Engineer: How does an antibody grip a surface where acidic side chains lie among exposed aromatic rings, next to a polar loop? Burying a carboxylate costs water contacts, while rings favor being covered. That is the problem posed by this DUF3447 domain-containing protein from Trichomonas vaginalis.

The target sequence is: MSECLKIQEPDYDCMEYAIISHNIDFVTFLMNVYNIEIDLFYCGWFNNLESFLVYFDQTNDINKCFVDSAMFDTPSLLEYFLSHGANINEKDNNGRTALHIAVKIII

The starting antibody Fv is: VH: EVKLLESGPGLVQPSQTLSLTCTVSGFSLSYKEVSWVRQPPGKGLEWIAAIYPDGSTDYNSALKSRLSINRDTSKSQVFLKMNSLQTEDTAIYFCTRNRHDFGIDYWGPGTMVTVSS VL: DIQMTQSPPSLSASLGDKVTITCQASQDVSKYLAWYQQKPGKAPRQLIRYGNKLHLGTPSRFSGSGSGRDFSFSISNVASEDIASYYCLQFGDGSTFGAGTKLEIK

Modelled complex:
Amino acid sequence: MSECLKIQEPDYDCMEYAIISHNIDFVTFLMNVYNIEIDLFYCGWFNNLESFLVYFDQTNDINKCFVDSAMFDTPSLLEYFLSHGANINEKDNNGRTALHIAVKIII
Amino acid sequence: EVKLLESGPGLVQPSQTLSLTCTVSGFSLSYKEVSWVRQPPGKGLEWIAAIYPDGSTDYNSALKSRLSINRDTSKSQVFLKMNSLQTEDTAIYFCTRNRHDFGIDYWGPGTMVTVSS
Amino acid sequence: DIQMTQSPPSLSASLGDKVTITCQASQDVSKYLAWYQQKPGKAPRQLIRYGNKLHLGTPSRFSGSGSGRDFSFSISNVASEDIASYYCLQFGDGSTFGAGTKLEIK
């Protein structure tokens, strides 16, 4: 449990900490009680697939999840989203497609 | 607690090089992008440069030939250098933290830089 | 670089009005656009992220919409504390601010 709750209301950095520590109970608590959105970038960065899938289950945002899943070392996840209608040309906030991101991480 | 604090010379002369330091705390430069934004007095905001978690950089193309952004992750510091200063470079310079998908989520208080002979 | 065209440059509104500010990108930026409020003498603060999502602590009378090239920001039930300048920021490829909109209350 994050020390973020001891002094003030939790923020997006508290959610980030919960994701980094792989504390799914705290992640879902912050999401459900404080309406703090799961940060998919840190899910990918810290290999927290469980929290990533909670986001997908809650939002069903195929295209955002497709792009943001590229940071996982899991090509089958990209194939899953493509097979479910993801736009292969969807771009992240650097103008990169999921395949561009996946090639950079692997190499 | 996230904090960003700019430091710099305040007053500089035309043609000189501006050197600004942003000292950050409450997050790691290895996981968060830091950028610089300036605002001339009474004018709008102008994004200048960013340094990303992987150490790569990006610059405003109009200013790129005069800019350099670097960091020292172990000291939690980001550095901006701007060559060949002119009076129109007079502005408040903000250090900012970016969060993926959010854009800028934290701003420093800014430091005033005046370019005057 | 991506150009951002923000309109209008200024607005005058009565308390309780709804106002709308627009930003148009020269290229597709997907939903990588945010809206900022800046009060005089202060650093800006984020109101809207990812095109249409409220930043934590943003009152629900603020809203954002759009994707791709065309984005709108609205304030319903304008209050005196909303006197500020408002800026959009695209961050889909590099970053670019709109020129800003000054909101005044009549």

Analyst: All structures and binding changes here are computed predictions, not observations. Residues are numbered sequentially along each chain, not by an antibody scheme. Each step is compared with the best design so far, and its edits carry forward only if it improves on that design.

Engineer: The first edit is light-chain Y32Q, in CDR-L1. The tyrosine lies against the target's Asp92 and Asn93. What happens?

Analyst: It is predicted to be neutral. Glutamine still touches Asn93 and hydrogen-bonds to its backbone, which may offset losing the ring.

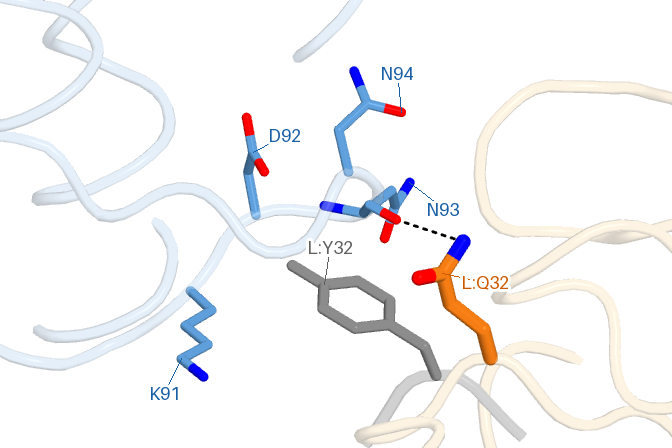
Light-chain Y32Q near target Asp92 and Asn93, with the old side chain gray, the new one orange and target residues blue. Here and below, any dashes link polar atoms that lie close in one sampled model; the text counts only contacts that most of the models share.

Engineer: What about heavy-chain Y31F with F102H? Tyr31, in CDR-H1, covers target Trp45 and Phe46, and its backbone bonds to Tyr42. Phe102, in CDR-H3, meets target Tyr12.

Analyst: The pair is predicted to be harmless, with no gain. Both new rings keep the old contacts, so the Tyr31 hydroxyl seems dispensable.

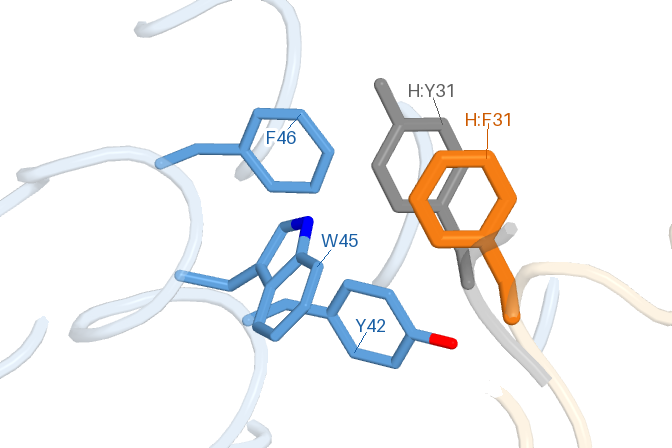
Heavy-chain Y31F beside target Tyr42, Trp45 and Phe46.

Engineer: Next come heavy-chain K32V, R99V and Y106H, plus light-chain L56M. On the target, Lys32 and Arg99 both form salt bridges with Asp13 and Glu16. Lys32 also bonds to Tyr42, while Arg99 reaches Asp39 and Tyr12. Tyr106 grazes Asp11 and Asp13. Leu56 nestles against Asp11, Tyr12 and Ile36, with a backbone bond to Tyr12.

Analyst: That is a large predicted loss, and the complex cannot be placed reliably. Removing two positive charges from an acidic patch is a plausible cause, but the four edits cannot be separated.

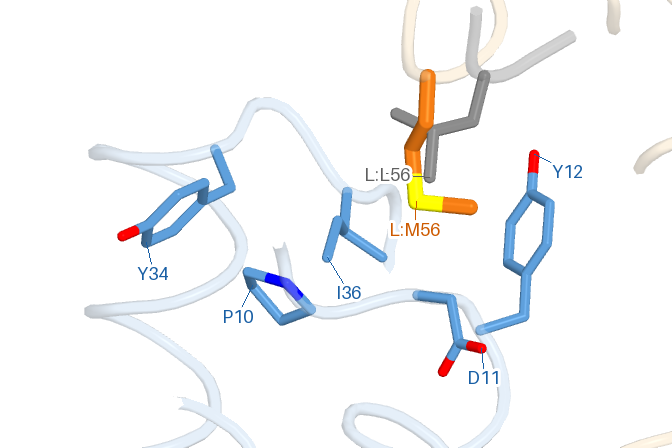
Light-chain L56M near target Asp11, Tyr12 and Ile36.

Engineer: And heavy-chain H100F? This CDR-H3 histidine touches target Phe41 and hydrogen-bonds to Asn93.

Analyst: Predicted binding hardly moves. Phenylalanine contacts Phe41, Asp92 and Asn93, and heavy-chain Asp101 gains a backbone bond to Asn93, perhaps replacing the one histidine made.

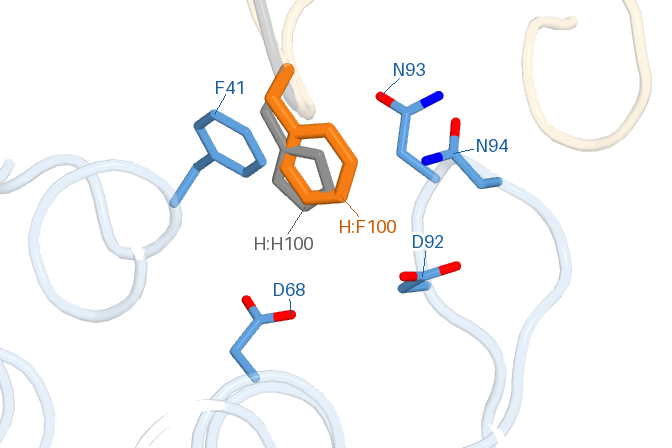
Heavy-chain H100F among target Phe41, Asp92 and Asn93.

Engineer: How does heavy-chain K32R fare, given the lysine's links to target Asp13, Glu16 and Tyr42?

Analyst: It comes out neutral in the prediction. Arginine pairs with Glu16 and Asp39 and rests against Tyr42. Heavy-chain His100 gains a bond to target Asp68, while heavy-chain Tyr31 loses its bond to Tyr42. It looks like an even trade that preserves the charge.

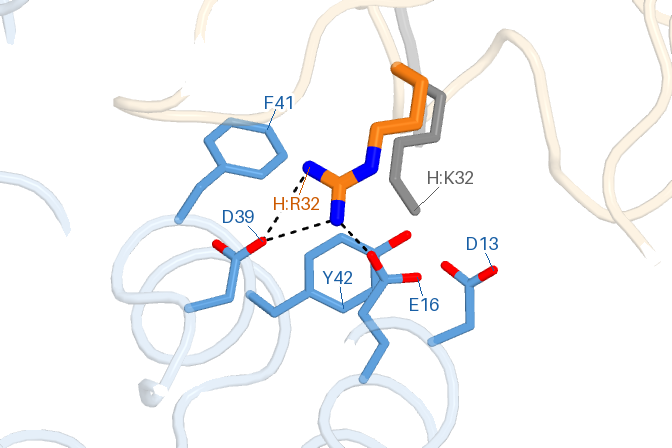
Heavy-chain K32R with target Asp13, Glu16, Asp39 and Tyr42.

Engineer: Now take heavy-chain Y31R, H100F and F102H with light-chain D93I. The old heavy-chain rings meet target Trp45 and Phe46, Phe41 and Asn93, and Tyr12, respectively. Light-chain Asp93, in CDR-L3, only brushes target Asn93.

Analyst: This combination is predicted to be beneficial, and all four edits carry forward. Arg31 lies along Ile20 and Trp45, keeping the backbone bond to Tyr42. Phe100 spans Phe41, Asn93 and Asn94, His102 stays on Tyr12, and Ile93 has no lasting contact. Heavy-chain Asp101 and light-chain Phe91 gain backbone bonds to target Asn93. Adding a positive charge and removing a negative one may suit this acidic target, though no single edit can take the credit.

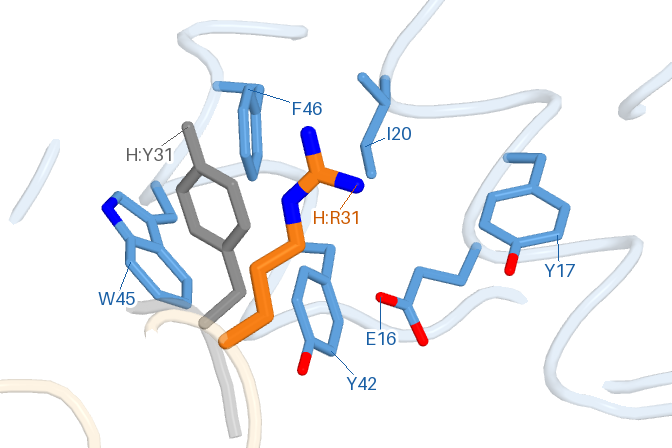
Heavy-chain Y31R near target Ile20, Tyr42 and Trp45.

Engineer: What of heavy-chain D101S with light-chain Y50V? Besides its bond to target Asn93, Asp101 forms a salt bridge with Lys64 and sits near the like-charged Asp68. Tyr50, in CDR-L2, leans on Lys64 too.

Analyst: They are expected to hurt badly, and no dependable binding arrangement emerges. Stripping both partners from Lys64 probably outweighs any relief of repulsion from Asp68.

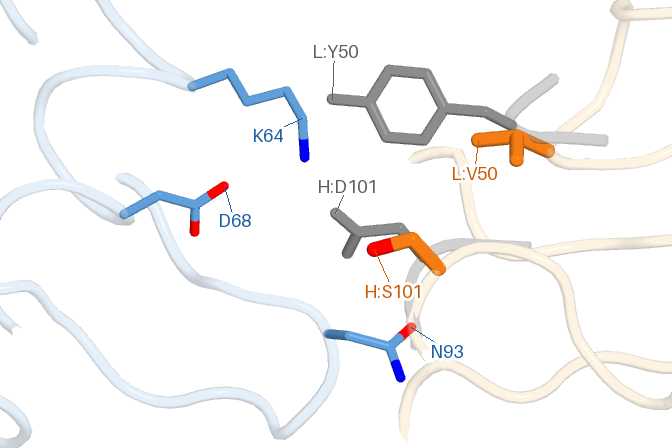
Heavy-chain D101S and light-chain Y50V around target Lys64, Asp68 and Asn93.

Engineer: Consider heavy-chain Y106R with light-chain Y32L. Tyr106 skims target Asp11. Tyr32 now bonds to the backbone of target Lys91 and Asn93 and covers Asp92 and Asn93.

Analyst: The result is a poorer predicted binder, even though Arg106 forms salt bridges with Asp11 and Asp13. Leu32 keeps only a contact with Asn93, and heavy-chain Phe100 and light-chain Phe91 each lose a link to that loop. Unlike the tolerated glutamine, leucine has no side-chain hydrogen bond to offer, which may matter, although Arg106 could share the blame.

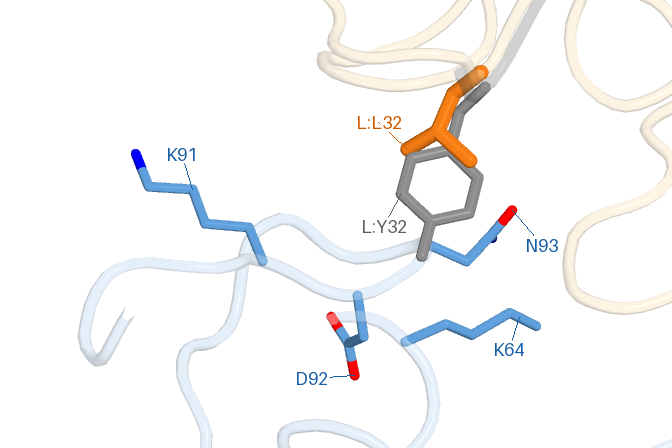
Light-chain Y32L facing target Lys91, Asp92 and Asn93.

Engineer: Then there are heavy-chain D58S, in CDR-H2, and light-chain G94S, in CDR-L3. Neither old residue consistently touches the target.

Analyst: The pair is predicted to be helpful, and both are kept. Neither serine makes a lasting contact either. Elsewhere, light-chain Tyr32 gains a bond to target Lys64 and light-chain Ile93 reaches Asn94, but light-chain Phe91 loses its bond to Asn93 and heavy-chain Asp105 nears the like-charged Asp13. The contacts give no clear explanation; reduced negative charge or altered loop shape could contribute.

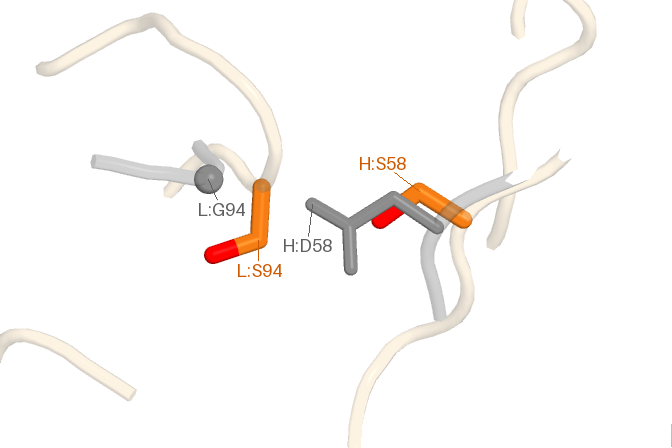
Heavy-chain D58S and light-chain G94S, with no target residue close enough to draw.

Engineer: How about light-chain S30Q? This CDR-L1 serine scarcely reaches target Glu90 and Lys91.

Analyst: It gives a predicted gain and joins the best design so far. Glutamine hydrogen-bonds to Glu90 and the Lys91 backbone, and lies against Lys91. Its longer side chain apparently carries a polar group across a gap that serine cannot span.

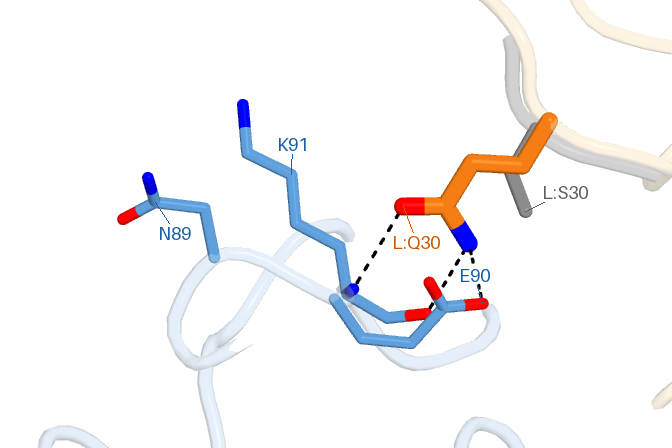
Light-chain S30Q beside target Asn89, Glu90 and Lys91.

Engineer: Suppose heavy-chain F100R accompanies light-chain Q30R. Phe100 covers target Phe41, Asn93 and Asn94, and Gln30 holds Glu90 and Lys91.

Analyst: That is predicted to be strongly deleterious. Arg100 gains a salt bridge with Asp92, but loses Asn94 and approaches the target's Arg96. Arg30 keeps Lys91 but drops the Glu90 bond, and light-chain Tyr32 loses its bond to Lys64. This loop carries positive charges of its own, so it may be a poor home for extra arginines.

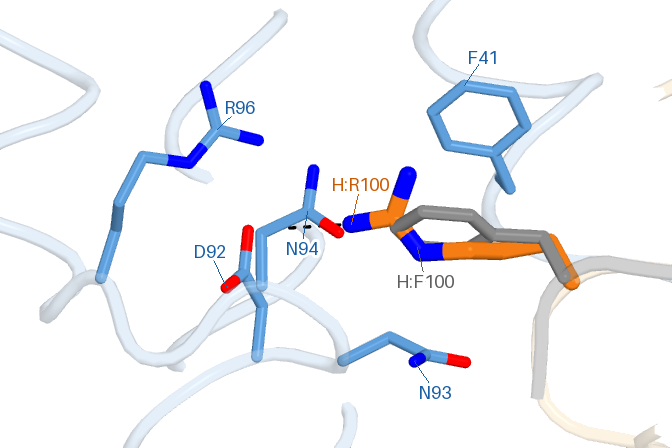
Heavy-chain F100R near target Phe41, Asp92, Asn93 and Arg96.

Engineer: What if heavy-chain K32R is paired with light-chain L56Y? Lys32 now engages target Glu16 and Tyr42, while Leu56 sits against Asp11, Tyr12 and Ile36.

Analyst: This is a far poorer predicted binder, with no trustworthy structure for the complex. K32R alone is neutral in the starting design, so suspicion falls on the bulky tyrosine crowding the leucine's spot. The background differs, however, so that remains an inference.

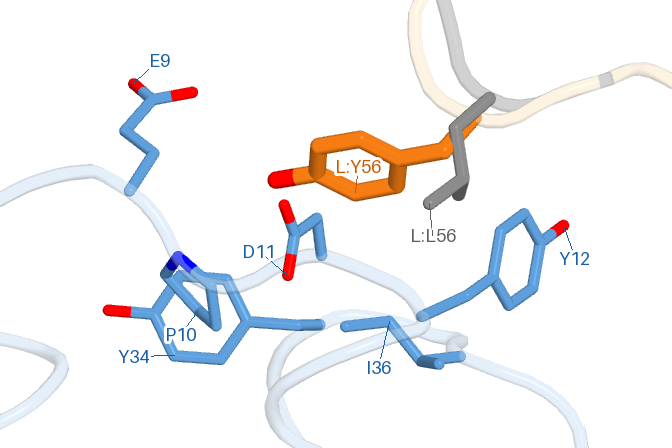
Light-chain L56Y near target Asp11, Tyr12 and Ile36.

Engineer: And heavy-chain R97Y? That CDR-H3 arginine has one salt bridge, to target Asp13.

Analyst: The predicted loss is large. Tyrosine still hydrogen-bonds to Asp13, but heavy-chain Arg99 loses its bridge to Asp39, and light-chain Tyr32 loses hold of Lys64 and its close fit against Lys91. An uncharged bond seems a poor substitute here, and the disturbance appears to spread across the interface.

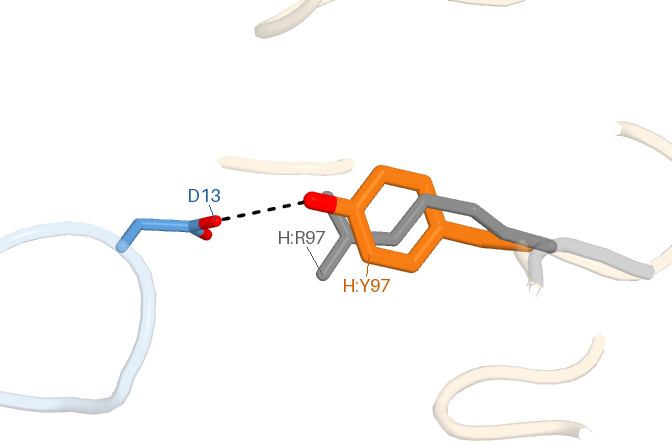
Heavy-chain R97Y next to target Asp13.

Engineer: Take heavy-chain R99I with light-chain Y32H, Y50W and I93N. On the target, Arg99 bridges Asp13, Glu16 and Asp39 and touches Tyr12. Tyr32 engages Lys64 and Lys91 through Asn93, Tyr50 meets Lys64, and Ile93 meets Asn94.

Analyst: Together they are predicted to be very harmful. Ile99 retains only Tyr12, and His32 only Asn93. Trp50 still meets Lys64, and light-chain Asn93 adds a bond to the target's Asn94 backbone. Heavy-chain Lys32 picks up Asp13 but releases Tyr42. The lost Arg99 bridges and light-chain Tyr32 bonds are the likeliest causes, though neither is isolated.

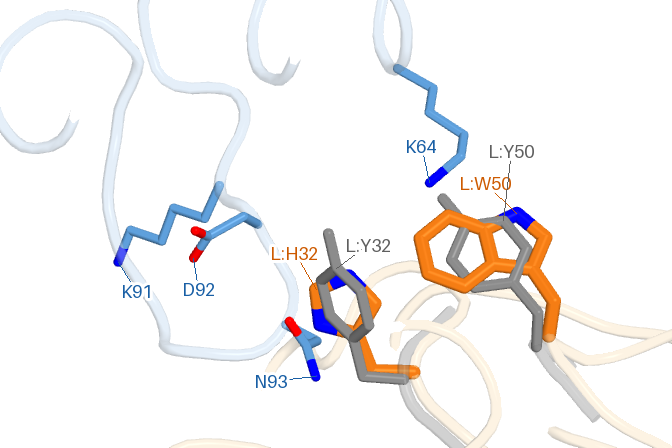
Light-chain Y32H and Y50W near target Lys64, Lys91, Asp92 and Asn93.

Engineer: What does heavy-chain S30V do? The CDR-H1 serine has only glancing contact with target Trp45.

Analyst: It is predicted to be harmless, without any benefit. Valine stays just as marginal to Trp45, probably too distant for its extra carbon to count.

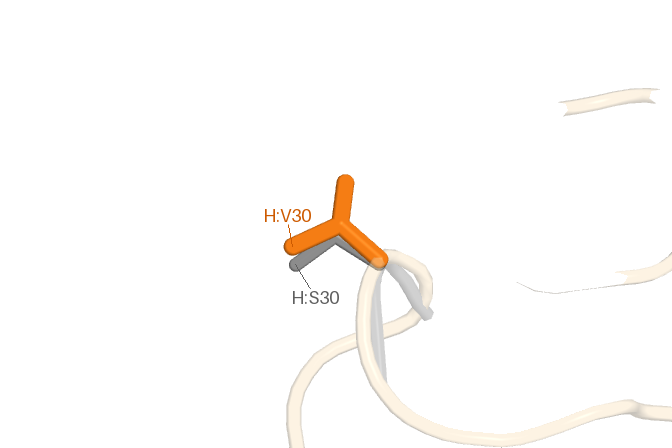
Heavy-chain S30V, with no target residue near enough to show.

Engineer: Now heavy-chain R99I and light-chain Y32H come with light-chain R49L and L56I. Arg99 and Tyr32 have the contacts just described. Framework Arg49 bonds to and rests on target Tyr12 and pairs with Glu37, while Leu56 adjoins Asp11, Tyr12 and Ile36.

Analyst: The set is expected to hurt severely, leaving the binding geometry unresolved. Two arginines that pair with target acids disappear, a plausible cause, but the individual costs are unknown.

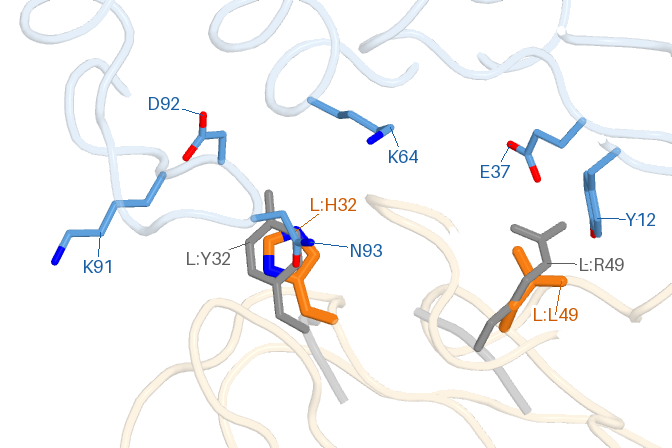
Light-chain Y32H and R49L with target Tyr12, Glu37, Lys64 and Asn93.

Engineer: And light-chain I93S, where isoleucine touches target Asn94?

Analyst: The prediction is neutral. Serine keeps that contact, and heavy-chain Phe100 adds one with target Asp92. A large hydrophobic side chain seems unnecessary here.

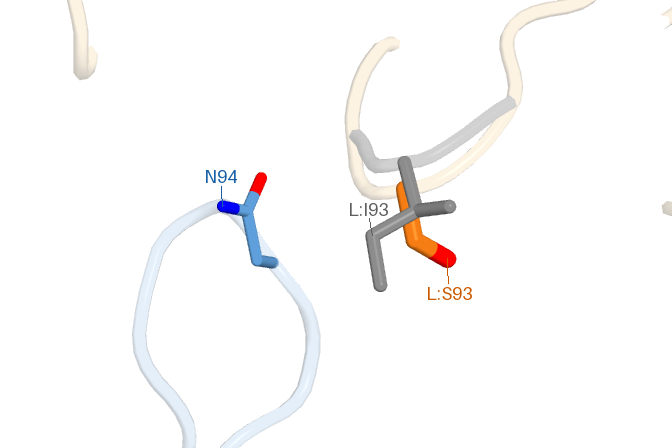
Light-chain I93S beside target Asn94.

Engineer: Which design comes out best overall?

Analyst: The one carrying heavy-chain Y31R, D58S, H100F and F102H with light-chain S30Q, D93I and G94S. It is a far better predicted binder than the start, with a confidently modelled interface.

Its sequence is: VH: EVKLLESGPGLVQPSQTLSLTCTVSGFSLSRKEVSWVRQPPGKGLEWIAAIYPDGSTSYNSALKSRLSINRDTSKSQVFLKMNSLQTEDTAIYFCTRNRFDHGIDYWGPGTMVTVSS VL: DIQMTQSPPSLSASLGDKVTITCQASQDVQKYLAWYQQKPGKAPRQLIRYGNKLHLGTPSRFSGSGSGRDFSFSISNVASEDIASYYCLQFGISSTFGAGTKLEIK

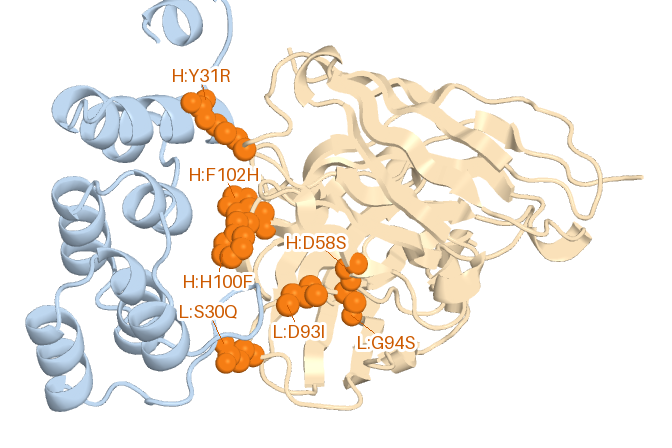
The whole final complex, with the target pale blue, the binder pale orange and side chains that differ from the start as orange spheres.

Engineer: So what does this target want from a binder?

Analyst: The predictions favor positive side chains facing its Asp13, Glu16 and Asp39: heavy-chain Arg97, the clearest case, along with Arg99 and lysine or arginine at 32. Light-chain Arg49 and Lys53 likewise meet target Glu37.

The target's rings stay covered, Trp45 by heavy-chain Arg31, Phe41 by heavy-chain Phe100, and Tyr12 by heavy-chain His102 and light-chain Leu56. Target Lys64 has an acid and a ring beside it, heavy-chain Asp101 and light-chain Tyr50. The loop from Glu90 to Asn94 favors uncharged hydrogen-bonding partners with enough reach, namely light-chain Gln30 and Tyr32.

The predictions argue against removing the charges facing the acidic patch. Less certainly, since these edits come in groups, they discourage stripping Lys64 of its partners, enlarging light-chain Leu56, making light-chain position 32 nonpolar, or crowding the polar loop with arginines. A new salt bridge is no guarantee of a predicted gain.